# Sequence swaps in a minibinder for a DUF1330 protein

The target is a DUF1330 domain-containing protein from Pseudomonadota.

Target sequence: MSAYLIFVVHSAHDKALLQKYRDEAIPVVKSQGVKFFAGPVINAALENGPVDSSVVLEFPTVEDAQAWYKSPEYEPLKAMRQAAATSTTFIVESWPEGL

Starting binder: SLRQQIARHQQVVRALYGDYPQVQDSQRSVSRLLRRLQASGSDSAETRRLIELLKEVLRALPIRLQQIPIFIPENKREVARLQRELAREQGQ

Predicted starting complex, target first:
Amino acid sequence: MSAYLIFVVHSAHDKALLQKYRDEAIPVVKSQGVKFFAGPVINAALENGPVDSSVVLEFPTVEDAQAWYKSPEYEPLKAMRQAAATSTTFIVESWPEGL
Amino acid sequence: SLRQQIARHQQVVRALYGDYPQVQDSQRSVSRLLRRLQASGSDSAETRRLIELLKEVLRALPIRLQQIPIFIPENKREVARLQRELAREQGQ
């Protein structure tokens, strides 16, 4: 079973600050062994678009994703993203086996 | 479609309402962290870089708090406009 922390950036009001957030976040995510599962480029807007970008991070469990999101290491990066963009974030778990 | 655009703007409004208290919390947390790093006496390149990053964030967060009350009604007006356009297309 895996869990996916999904960021959807609806709009970036400070594109330079959002880019700096991404540049700063990459080494933190990598150093924690967290997997960049997908993103950030929107390759196709199918419904209810456009959005600016989306990132999916993969964790072993929902609890791991929650702990990462609340971690001291992410806290200043979270604030930087919030200052730069309007986004929605949420966690979903992988489908049960047998689906 | 007009329904899809309406849904997108409504989602943005919900995110903006949720963002306001979270940005306030982040402002407090980042301020506390900055004070601790400055008081630590560390002069490492990593500490200096983090201090400058936090200062940049603290300059940006008040602007964000000023923006949110502007963006909310802007998005609500777009919803109302699109709803009127949808009604016109449906023979209203």

All structures and outcomes here are computed, not measured, with each swap's effect inferred from a prediction of the interface.

## Round 1

How do Glu56Trp and Leu61Trp, in binder helix 2, affect the starting design?

Prediction: They are expected to reduce affinity sharply, so the start remains the reference, the best design so far. Glu56 loses its salt bridge to target Lys20, and Leu61's spot against target Ala79 and Ala83 may be too tight for tryptophan.

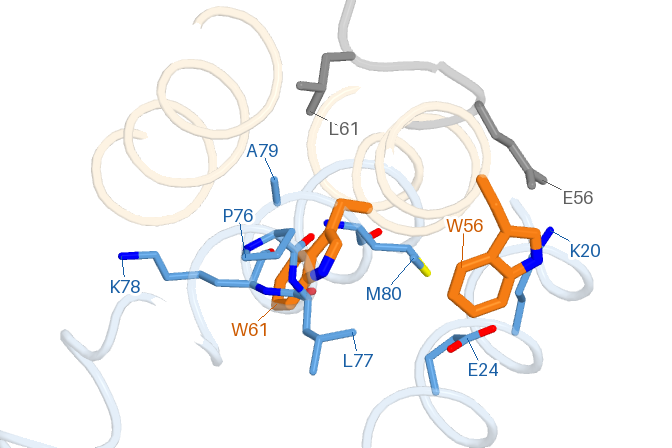
Glu56Trp and Leu61Trp overlaid on the earlier pose near target Lys20 and Ala79, with old side chains gray, new ones orange and target residues blue. Dashes in these pictures mark polar contacts in a single prediction; the discussion ignores those that don't recur across predictions.

## Round 2

What follows from Gln4Tyr, Asp25Gln and Val57Arg?

Prediction: The variant scores far below the reference and cannot be placed reliably. Binder Val57 normally rests against target Ala79 and Met80. Burying a charge there is a plausible cause, though the swaps are not separated.

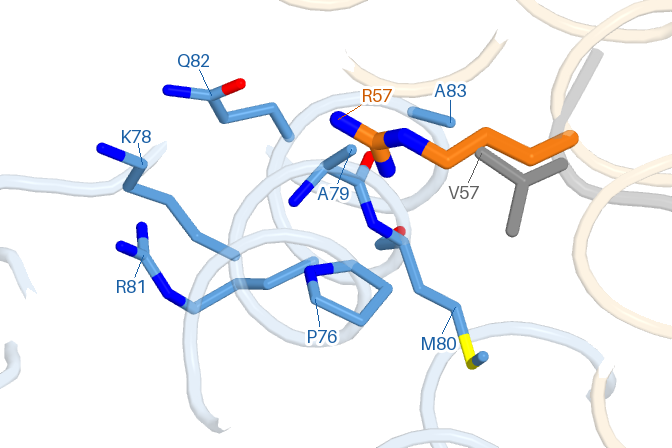
Val57Arg overlaid on the earlier pose near target Ala79 and Met80.

## Round 3

How do Ala7Gln, Gln11Val and Val23Gln in helix 1 fare?

Prediction: They come out behind. The original residues only graze target Asn48, His10 and Gln82, respectively, and the new pose is uncertain, so contacts do not explain the loss.

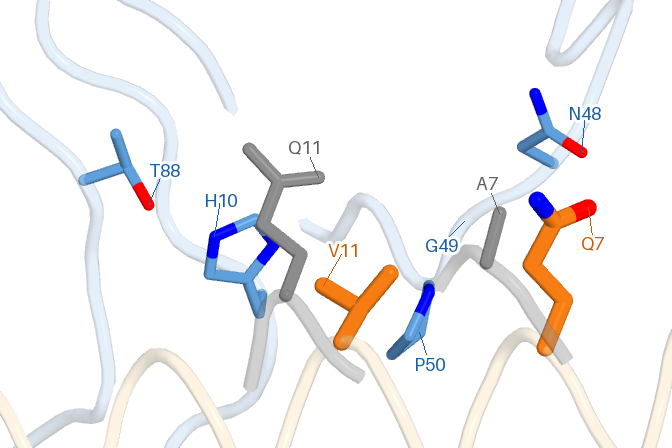
Gln11Val and Ala7Gln near target His10 and Asn48.

## Round 4

What do Asp19Leu, Arg49His and Val57Ser do together?

Prediction: They are predicted to destabilize the complex severely. No dependable pose emerges, perhaps because the binder gives up both Arg49's salt bridge to target Glu24 and Val57's nonpolar packing.

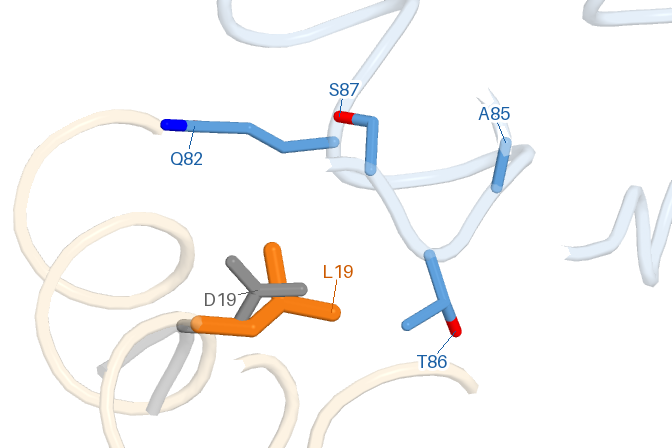
Asp19Leu overlaid on the earlier pose near target Ala85, Thr86 and Ser87.

## Round 5

Where do Arg8Gly, Gln11Asn and Glu56Ile leave the design?

Prediction: It comes out ahead and becomes the reference. The shorter Asn11 hydrogen-bonds to the backbone of target Gly49, and binder Val12 settles against target Pro50; Gly8 may leave room for this loop. Ile56 still touches target Lys20, so the former salt bridge appears dispensable.

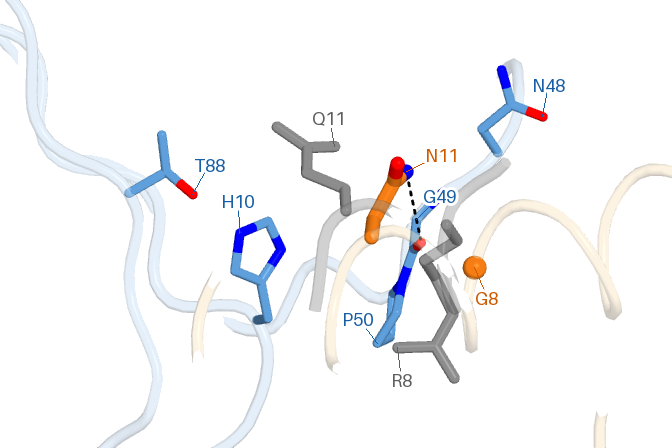
Arg8Gly and Gln11Asn near target His10, Gly49 and Pro50.

## Round 6

What is the effect of Val23Thr with Arg64Tyr?

Prediction: Binding is predicted to weaken greatly. In the reference, Arg64 on helix 2 hydrogen-bonds to target His13, Thr86 and the backbone of Gln82 and Ala85. Tyrosine probably cannot reproduce that network, though the variant's placement is unresolved.

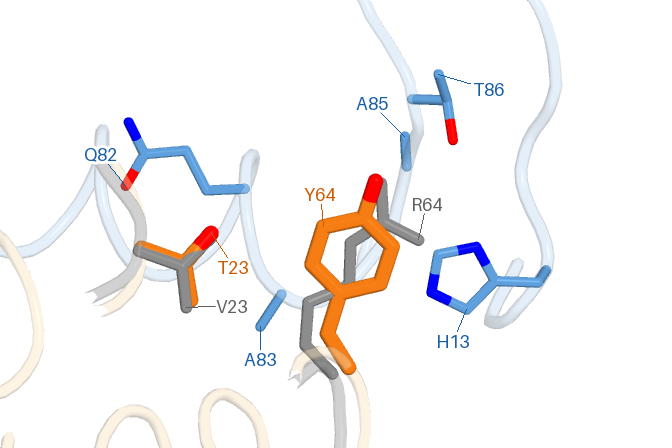
Arg64Tyr and Val23Thr overlaid on the earlier pose near target His13, Gln82 and Thr86.

## Round 7

How does helix 1 respond to Gln4Arg and Ser26Glu?

Prediction: The pair scores far below the reference. Binder Gln4 is peripheral, whereas Ser26 lies against target Ala79 and hydrogen-bonds to Gln82. Glutamate may be too long for that space, but there is no trustworthy pose to check.

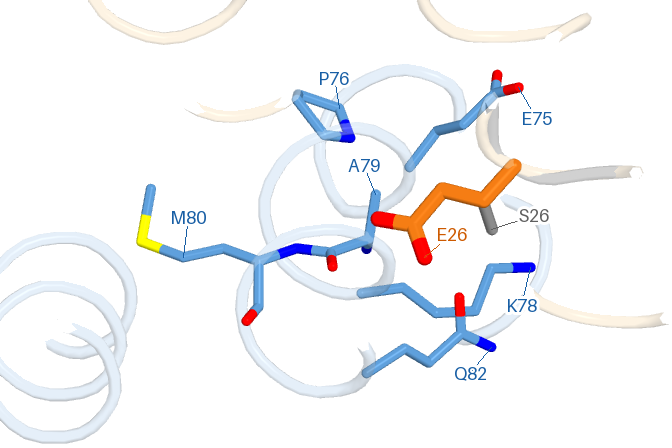
Ser26Glu overlaid on the earlier pose near target Ala79 and Gln82.

## Round 8

What happens with Gln4Asp, Leu54Phe and Arg64Ala?

Prediction: Expected affinity drops steeply. Alanine cannot make Arg64's side-chain hydrogen bonds, and phenylalanine might crowd target Pro76, where binder Leu54 rests. Either could contribute.

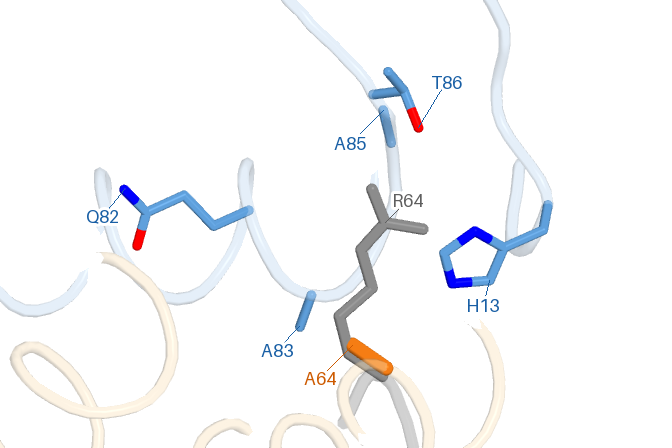
Arg64Ala near target His13, Gln82 and Thr86.

## Round 9

How does Arg64Tyr fare when paired with Ala7Ile?

Prediction: This variant falls behind the reference. Binder Ile7 gains packing against target Asn48. Tyr64 lies against target His13, Gln82 and Ala83 and still bonds to Thr86, but arginine's other hydrogen bonds disappear, suggesting that packing does not replace them.

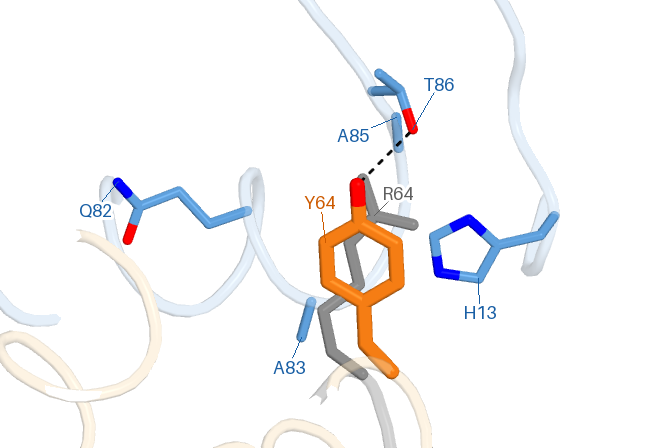
Arg64Tyr among target His13, Gln82, Ala83 and Thr86.

## Round 10

What does Ala60Leu in helix 2 do alone?

Prediction: It is predicted to strengthen binding and is carried forward. Alanine hardly reaches target Leu17, while leucine packs against it, probably filling a hydrophobic gap. Helix 1 contacts shift too: binder Asn11 bonds to the backbone of target Asn48, and binder Val12 trades target Pro50 for His10.

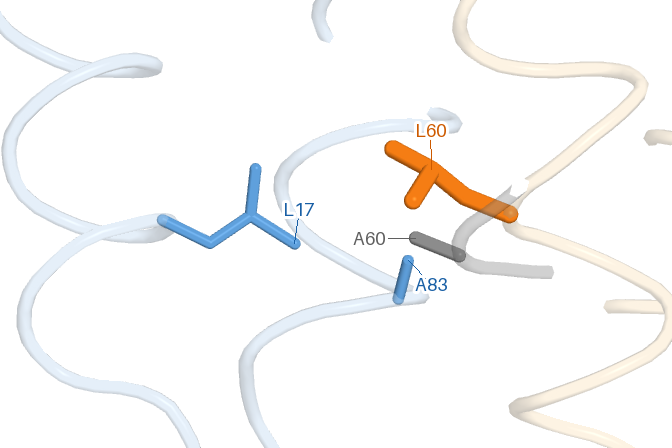
Ala60Leu near target Leu17 and Ala83.

## Round 11

How do Glu46Lys and Leu54Ser in helix 2 compare with the reference?

Prediction: They score above it, and both are kept. Glu46 has no lasting contact, whereas Lys46 forms a salt bridge with target Glu73, a likely source of the gain. Ser54 largely lets go of target Pro76, which binder Leu33 now contacts.

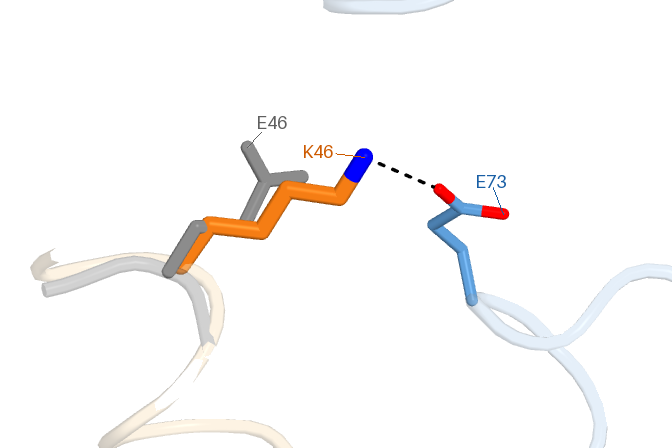
Glu46Lys beside target Glu73.

## Round 12

What comes of Ser29Tyr and Leu33Lys in helix 1?

Prediction: Strong destabilization of the complex is predicted. Ser29 ordinarily hydrogen-bonds to target Glu75, and Leu33 covers target Pro72 and Pro76. Added bulk and charge may suit this patch poorly; the variant has no clear placement.

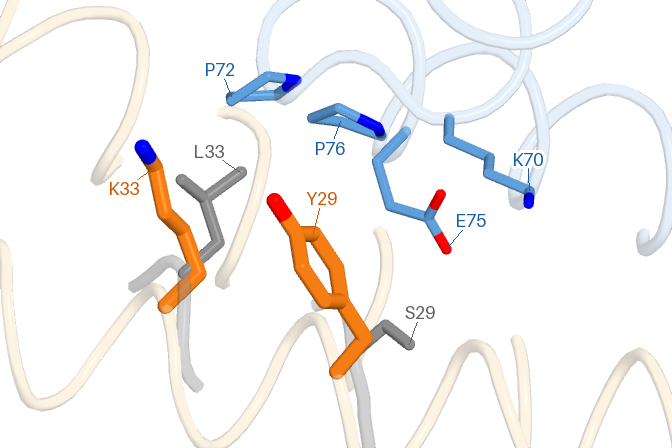
Ser29Tyr and Leu33Lys near target Pro72, Glu75 and Pro76.

## Round 13

Which way do Val12Tyr and Arg49Phe move the design?

Prediction: They are expected to reduce affinity. Tyr12 exchanges target His10 for Ser11, Pro50 and Thr86, while binder Leu16 loses its hold on that threonine. Phe49 cannot keep the salt bridge to target Glu24. These losses may outweigh the new packing.

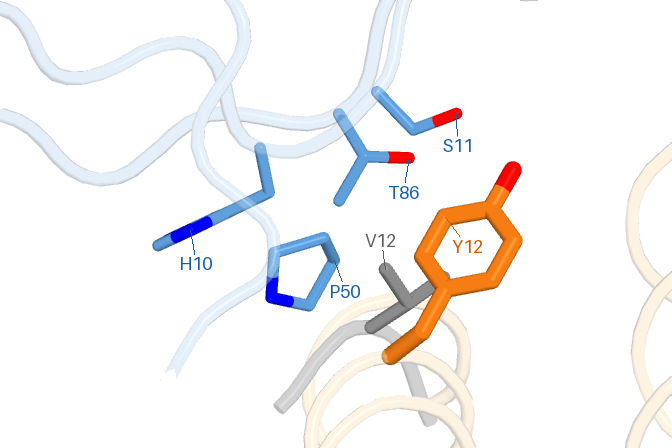
Val12Tyr near target His10, Ser11, Pro50 and Thr86.

## Round 14

What results from Ser29Leu with Arg64Ala?

Prediction: The design lands far behind the reference, without a reliable pose. Both swaps remove hydrogen-bonding side chains, probably costing bonds to target Glu75 and around Gln82 and Thr86.

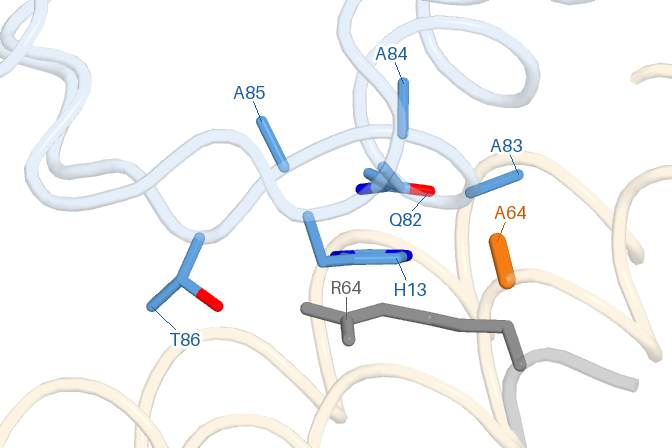
Arg64Ala overlaid on the earlier pose near target Gln82, Ala85 and Thr86.

## Round 15

How do Leu33Ile, Lys46Gly and Gln67Ser perform?

Prediction: Modelled binding weakens greatly. Ile33 keeps target Pro72 but trades Pro76 for Glu75. Gly46 forfeits the salt bridge to target Glu73, and Ser67 the hydrogen bond to target His13. Glycine may also loosen helix 2.

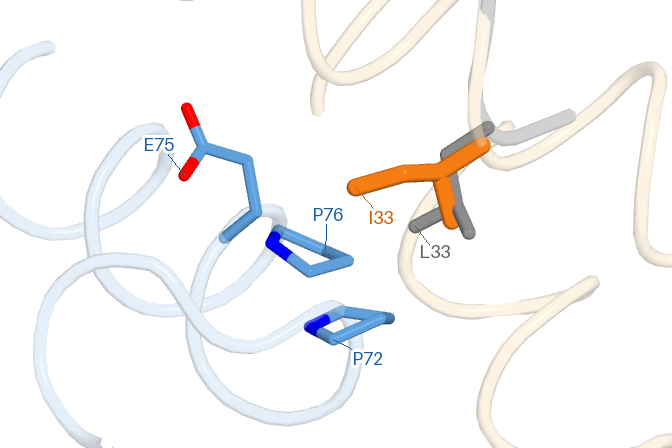
Leu33Ile near target Pro72, Glu75 and Pro76.

## Round 16

What do Val12Ile and Gln22Asp in helix 1 change?

Prediction: They are expected to enhance affinity and join the reference. Ile12 retains target His10 and adds Ser11, suggesting that modest growth suits this strand. Asp22, like the glutamine before it, only brushes target Gln82, while binder Asp19 gains packing against target Thr86. Neither swap is tested alone.

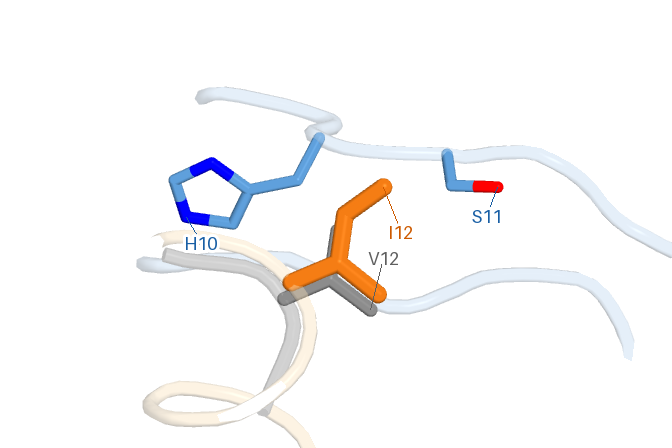
Val12Ile beside target His10 and Ser11.

## What the predictions favor

The best design is that of round 16, which scores far above the start. It carries Arg8Gly, Gln11Asn, Val12Ile, Gln22Asp, Glu46Lys, Leu54Ser, Glu56Ile and Ala60Leu.

Final binder: SLRQQIAGHQNIVRALYGDYPDVQDSQRSVSRLLRRLQASGSDSAKTRRLIELSKIVLRLLPIRLQQIPIFIPENKREVARLQRELAREQGQ

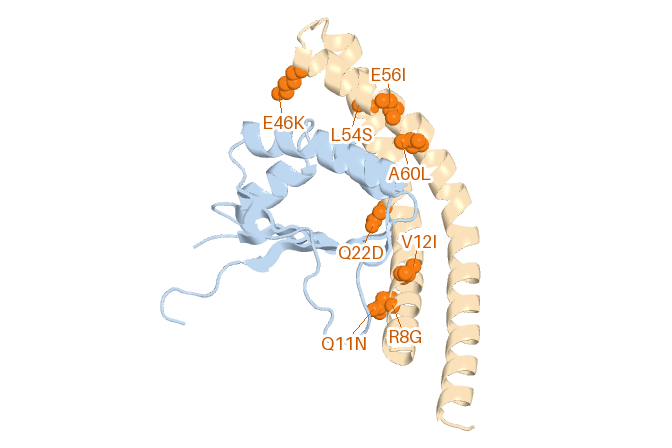
The final complex, with the target pale blue, the binder pale orange and side chains that differ from the start as orange spheres.

On binder helix 2, the predictions favor nonpolar Val57, Leu60 and Leu61 against target Leu17, Pro76, Ala79 and Met80. They also favor Arg64 bonding to target Thr86 and the nearby backbone, Lys46 opposite target Glu73, and Gln67 reaching target His13.

On helix 1, they favor Asn11 bonding to the target's Asn48 loop, a medium-sized Ile12, small polar Ser26 and Ser29 facing target Gln82 and Glu75, and Leu33 over target Pro72 and Pro76.

They disfavor replacing binder Arg64, making position 57 polar, or adding bulk at 26, 29 or 61. Only Ala60Leu is tested by itself, so the other preferences are inferred from combined swaps.